Designing a minibinder against a DUF3830 family protein

The target was a DUF3830 family protein: MKYIVLKAREIGELKARLLTDKAPETCAKFWEALPLQVSLSTWGDELYGTIPVDIGAENPREEFEIGDIAYWLQGSGFCILYGRTPASTSDKPRLISPGNPLAKIEGDVSVFKGLRGLKLTVEREEE

The starting binder had 78 residues: GMSLLEEIEKEAEEAFEERKKLGVKDPKEYIKLFKNFLKILENIEEKNPKLAKEIKKLYRRIFKIIHKYHEEIEEENQ

Modelled complex:
């Protein structure tokens, strides 16, 4: 299993598991681009930002689960989903348009609540 | 070409501003409008694959417009 580490002053360190079973090509391309620094904006209970990785559709959907990380196809976005967004039709996170599954955060995502943007470092967790 | 994408961006800005002037406060109405522009851009990309990178930049700019309006709605509801 491949893991990534999310690092920022506001959240400390969180581990996320790459969803290779759901989106192997997405995970592989993302992995090859690490480490990344990403400037994230807040949109409801979503933090999102453009990454320099161009990935095609792979098992895309708009609705996700709390704790998911998605790759937003239309914006080449890295999206951390921790609750309802303005696009949500339930308590589940929903992107503005489809994205690929990318990772699942292991840990307490409530640390993202109330943030007004975030500068994040994403690294491979070395084995 | 690029003049077509510039015209679409201007149309998007005007359409979002029109909804604001009409007092539309439901975030879902702005999402519907965004999705209509997505369909237009998908059709252009299908016919002009070489514009894919510029179309992605335009998606991001149009989404920033909707993000701004959602923030304004949130501020008015406080």

Every structure and every verdict on binding here came from prediction, not measurement.

We began with R60F+F63L, on the binder's third helix. Should this pair be adopted, the prediction ran, the target would be held far more weakly. R60 had lain against the target's T50 and G75, hydrogen-bonding to the G75 backbone, while F63 nestled among the target's W43, Y48, W72 and I96. The variant could not be placed reliably, so either loss might have mattered. We kept the starting design.

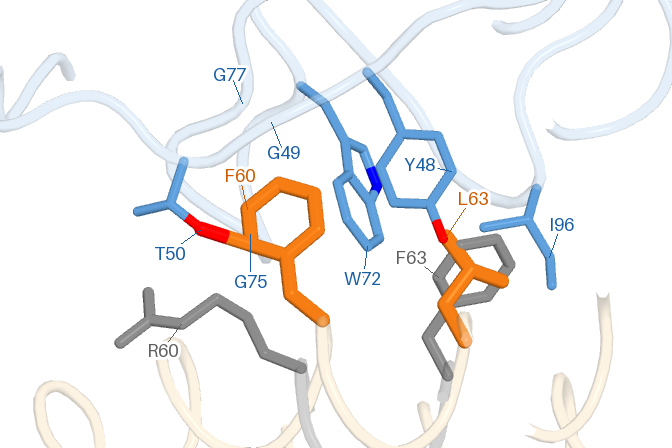
R60F+F63L near the target's Y48, T50, W72 and G75, with old side chains gray, new ones orange and target residues blue. Each close-up shows one of several predicted models, with close polar atoms joined by dashes; some don't hold up in repeat predictions, and the text doesn't count them.

Next came F34Q+Y59P, which on this prediction would make binding far weaker. F34, on the second helix, had touched the target's I96, and Y59, on the third, its Q74. No trustworthy complex emerged. Proline may have disrupted the helix, though the pair also removed a hydrophobic partner for I96.

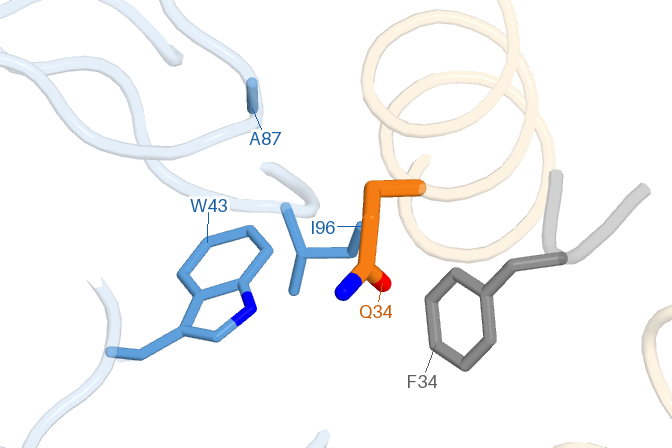
F34Q, overlaid on the earlier pose, near the target's W43, A87 and I96.

K35L+K56M likely made a far looser binder, as modelled. The binder's K35 had formed a salt bridge with the target's E62, and K56 another with its D54, plus a hydrogen bond to its S76. Hydrophobic side chains can supply none of these, which may be why no convincing arrangement was found.

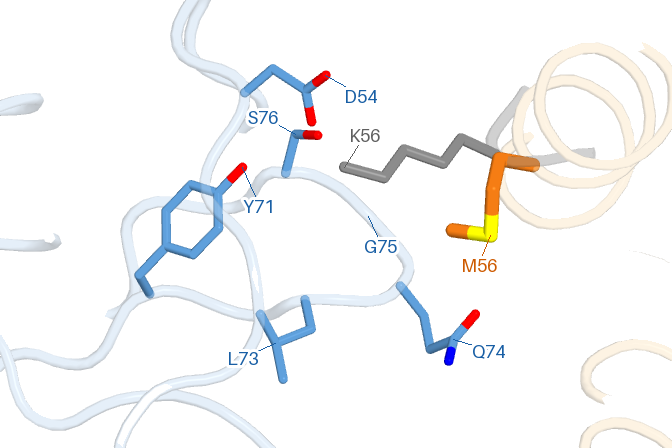
K56M, superimposed on the earlier pose, near the target's D54, Y71 and S76.

The K28H+H67Y variant showed far poorer predicted binding. K28 had hydrogen-bonded to the backbone of the target's S88. H67 had rested against the target's W43 and Y48, with hydrogen bonds to Y48 and the T42 backbone. Tyrosine was perhaps too bulky there, but the variant's placement was too uncertain to tell.

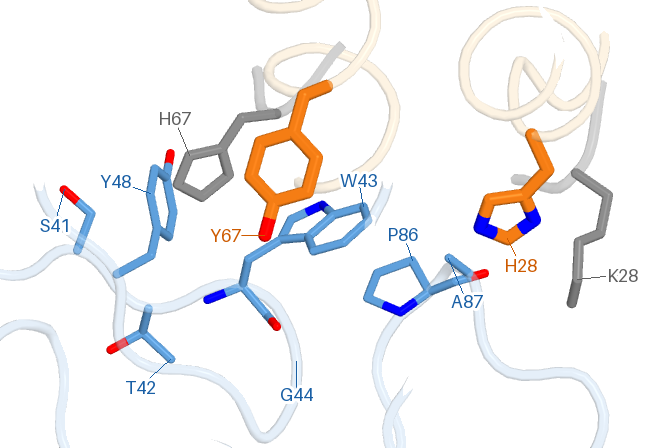
K28H+H67Y, laid onto the earlier pose, with the target's T42, W43, Y48 and P86.

Round five tried F63I+H67Y. Were it adopted, the target was expected to be held far more weakly. Again there was no dependable structure. Isoleucine removed the ring that had fitted among the target's aromatic residues, but with the tyrosine also present, we could not separate their effects.

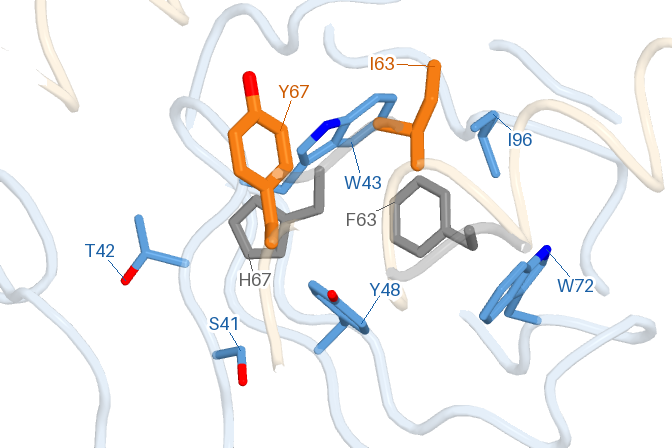
F63I+H67Y with the target's W43, Y48, W72 and I96.

R19M+R60Q, by the next prediction, would leave binding about the same. Position 19, on the first helix, made no lasting contact either way. Q60 let go of the target's T50 but kept the hydrogen bond to its G75 backbone, suggesting that a positive charge was dispensable here. Elsewhere, the binder's P27 met the target's P86, while its own K28, H67 and H70 lost hydrogen bonds. The start remained the best design so far.

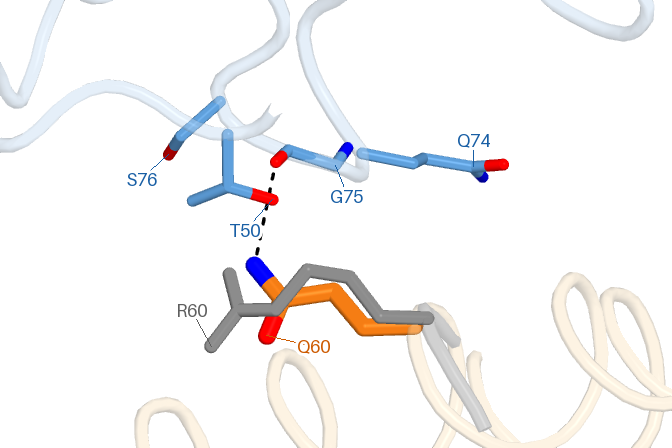
R60Q beside the target's T50 and G75.

F34M+A52H likely made a tighter binder than the start, according to the model. M34 preserved the contact with the target's I96, and H52 hydrogen-bonded to its D54, where alanine had made no steady contact. The binder's I31 also gained the target's W43 and P86, and K35 bonded to the I96 backbone. Either replacement could have been responsible, and we carried both forward.

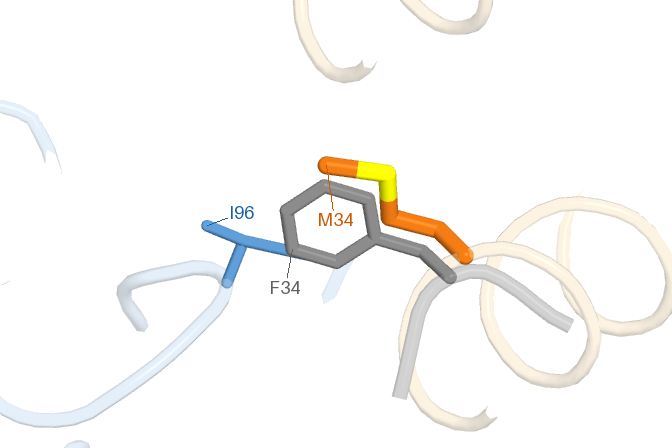
F34M beside the target's I96.

The Y59W+F63M variant showed far poorer computed binding than the best design so far. W59 reached the target's W72 but gave up tyrosine's hydrogen bond to its Q74. M63 still touched the target's Y48 and W72, yet lost W43 and I96. A flexible chain probably filled that hollow less well than a flat ring.

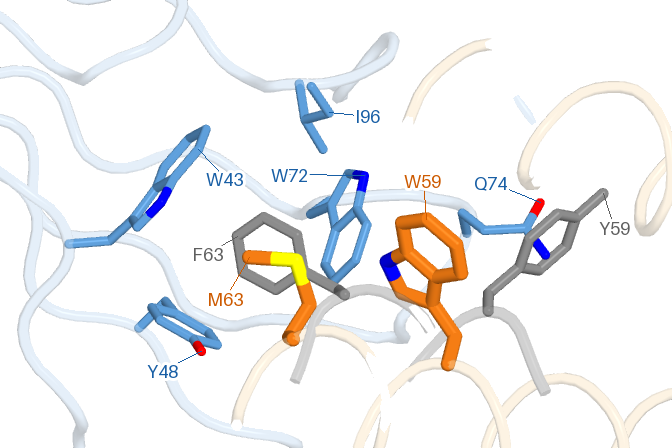
Y59W+F63M among the target's W43, Y48, W72, Q74 and I96.

Then came I31L+Y59W. Should these be adopted, the modelled grip on the target would be far weaker. I31, on the second helix, had spanned the target's W43, P86, A87 and I96, whereas leucine retained only A87, hinting that branching mattered as well as hydrophobicity. W59 again met the target's W72 and Q74, and its bulk may have shared the blame.

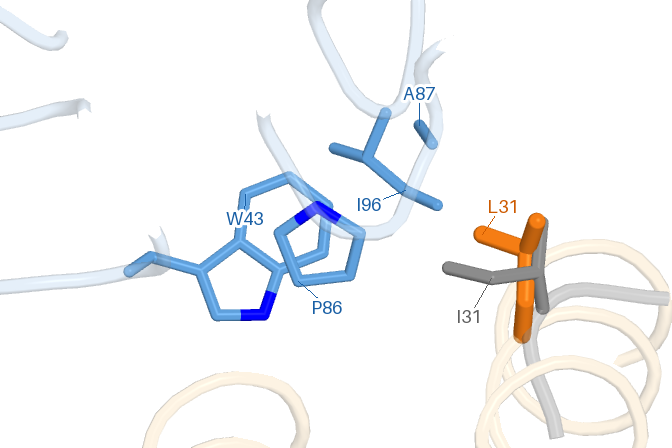
I31L with the target's W43, P86, A87 and I96.

L38D+H67Q was predicted to make binding far weaker. L38 had leaned on the target's Q74 and I96, and H67 on its W43 and Y48. The variant settled into no credible position. Putting a charge against hydrophobic I96 was plausibly costly, although a ring was lost at binder position 67 too.

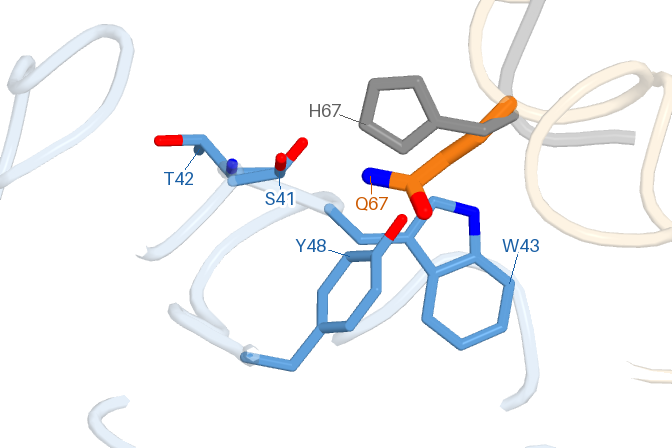
H67Q, overlaid on the earlier pose, near the target's T42, W43 and Y48.

I55A+Y59S, both on the third helix, likely made the binder far tighter in the model. Position 55 had no stable target contact before or after. S59 still touched the target's Q74, without tyrosine's hydrogen bond, and the binder's L38 backbone now bonded to Q74 instead. Smaller side chains may have let the helices settle better, but the contacts hardly explained so large a gain. This became the best design so far.

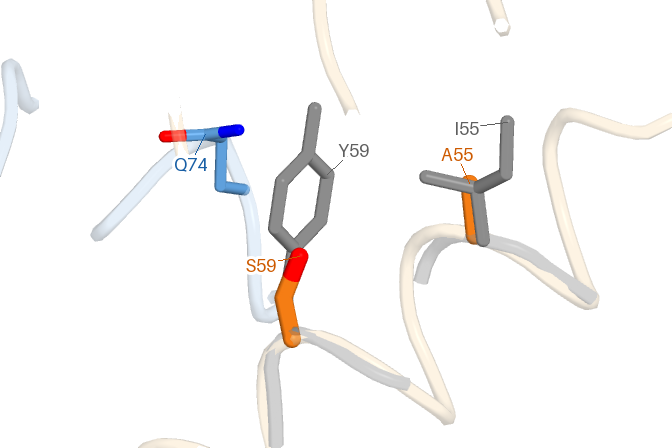
I55A+Y59S near the target's Q74.

The E42F+R60F variant showed poorer predicted binding. F42 pressed against the target's Q74, which glutamate had only grazed. F60 lay along the target's Y48, G49 and T50 but surrendered the hydrogen bond to the G75 backbone. That loss may have outweighed the new contacts, which included a bond from the binder's K64 to the target's S41.

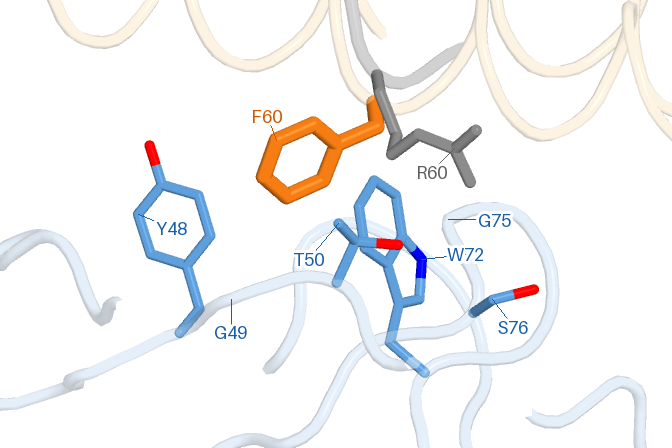
R60F with the target's Y48, G49, T50 and G75.

Round thirteen brought R60H+F63Q. If it were adopted, the target would be held far more weakly, the computation suggested. No reliable complex replaced the old one, in which R60 bonded to the target's G75 and F63 sat in its aromatic hollow. Polar glutamine seemed a poor match for those surroundings.

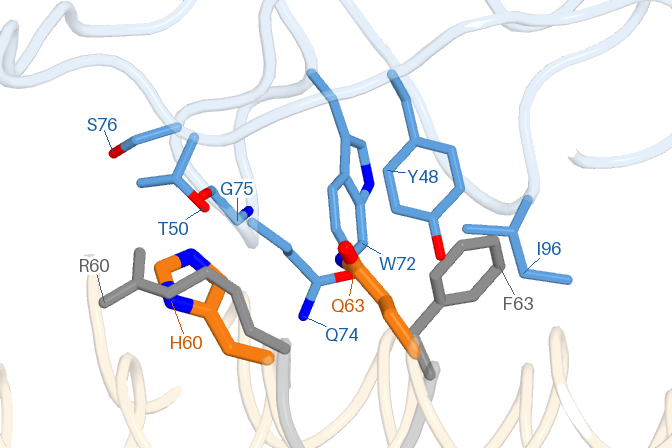
R60H+F63Q, superimposed on the earlier pose, with the target's Y48, T50, W72 and G75.

I31Y+H67R, on its prediction, would make binding weaker. Y31 kept the target's A87 and I96 but lost W43 and P86. R67 preserved histidine's contacts with the target's T42 and W43, and added packing and a hydrogen bond with Y48. That pointed toward position 31 as the problem, without proving it.

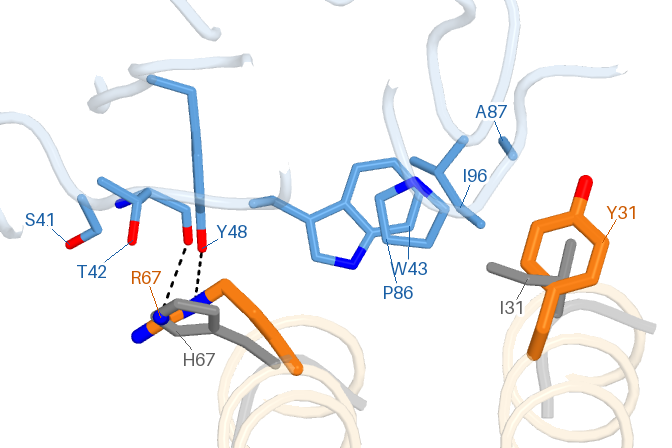
I31Y+H67R with the target's T42, W43, Y48, P86 and I96.

L38N+S59I likely produced a far looser binder, as computed. N38 gained a hydrogen bond to the target's Q74 but lost leucine's contact with its I96. I59 reached the target's W72, as tryptophan had. Lost hydrophobic cover and renewed crowding were both plausible causes.

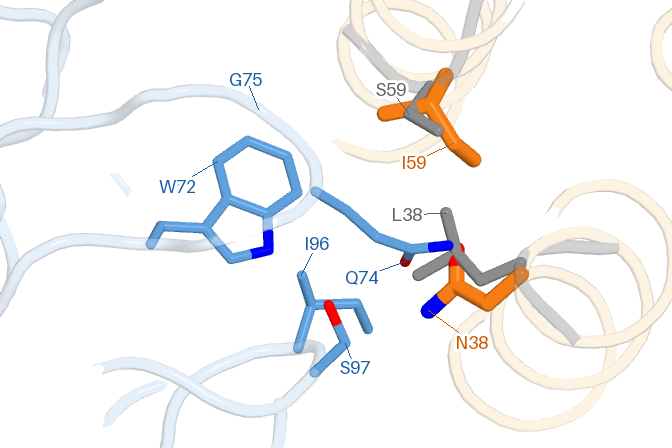
L38N+S59I near the target's W72, Q74 and I96.

The I62L+H70I variant showed better predicted binding. Both sat on the third helix, where position 62 made no consistent target contact. I70 stayed against the target's P86 while dropping histidine's packing and hydrogen bond with W43, and the binder's H67 regained its bond to the target's Y48. A nonpolar neighbour may have suited proline, or L62 may have helped within the binder. We kept both.

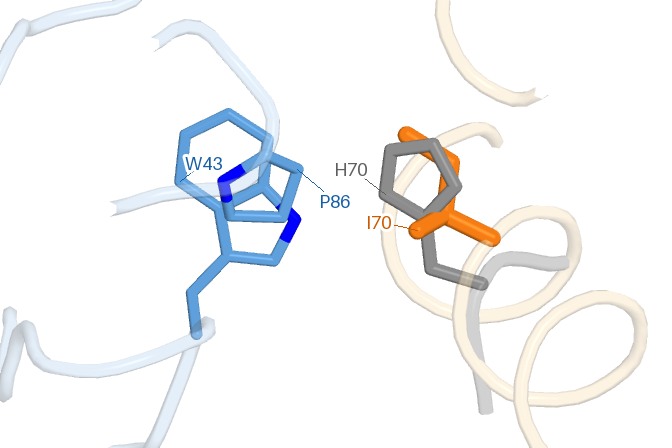
H70I beside the target's W43 and P86.

Then we had I31M+H67Q. Should it be adopted, the predicted hold on the target would be weaker. M31 touched the same target residues as isoleucine. Q67 kept the hydrogen bonds to the target's T42 and Y48 but no longer packed against Y48, and the binder's K35 came near the target's like-charged R94. Either effect could have contributed, and the pair was set aside.

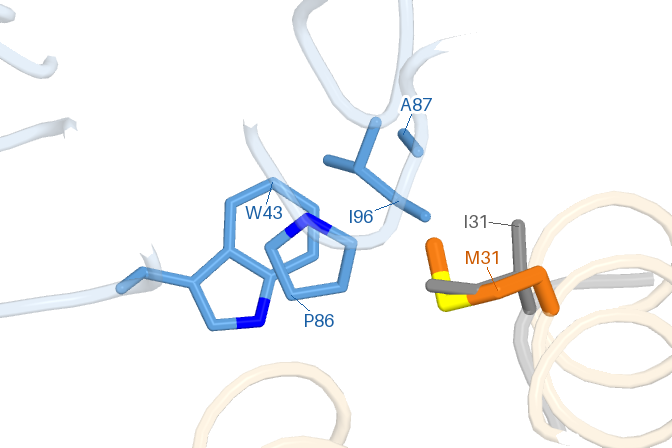
I31M among the target's W43, P86, A87 and I96.

The best design overall therefore carried F34M+A52H+I55A+Y59S+I62L+H70I, and was predicted to bind far better than the start.

Its sequence was: GMSLLEEIEKEAEEAFEERKKLGVKDPKEYIKLMKNFLKILENIEEKNPKLHKEAKKLSRRLFKIIHKYIEEIEEENQ

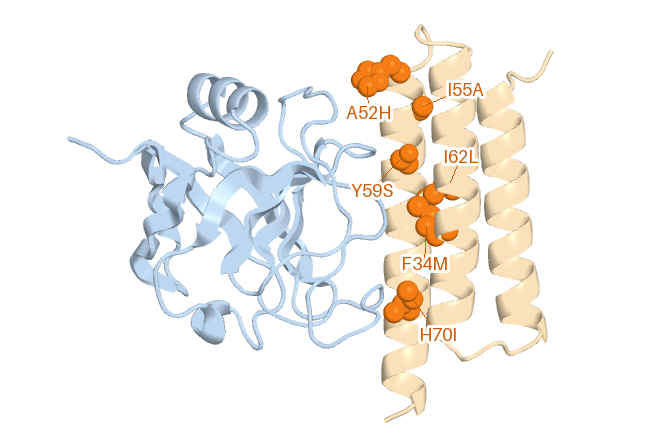
The whole final complex, with the target pale blue, the binder pale orange and side chains that differ from the start as orange spheres.

So what did this target want? The predictions favored a hydrophobic centre, with the binder's F63 among the target's W43, Y48, W72 and I96, and its I31, M34 and L38 gathered around I96. Around that centre they favored polar partners: the binder's K35 for the target's E62, H52 and K56 for its D54, arginine or glutamine at 60 for its G75 backbone, and H67 both to hydrogen-bond and to pack near its T42, W43 and Y48. They also favored a small serine at 59 facing the target's Q74, alongside A55, and isoleucine at 70 against its P86, alongside L62.

They argued against removing the ring at binder position 63, reshaping I31, making 38 polar, placing bulk or proline at 59, or trading K35, K56 and R60 for hydrophobic residues. Since every replacement came with a partner, each of these preferences remained an inference from pairs.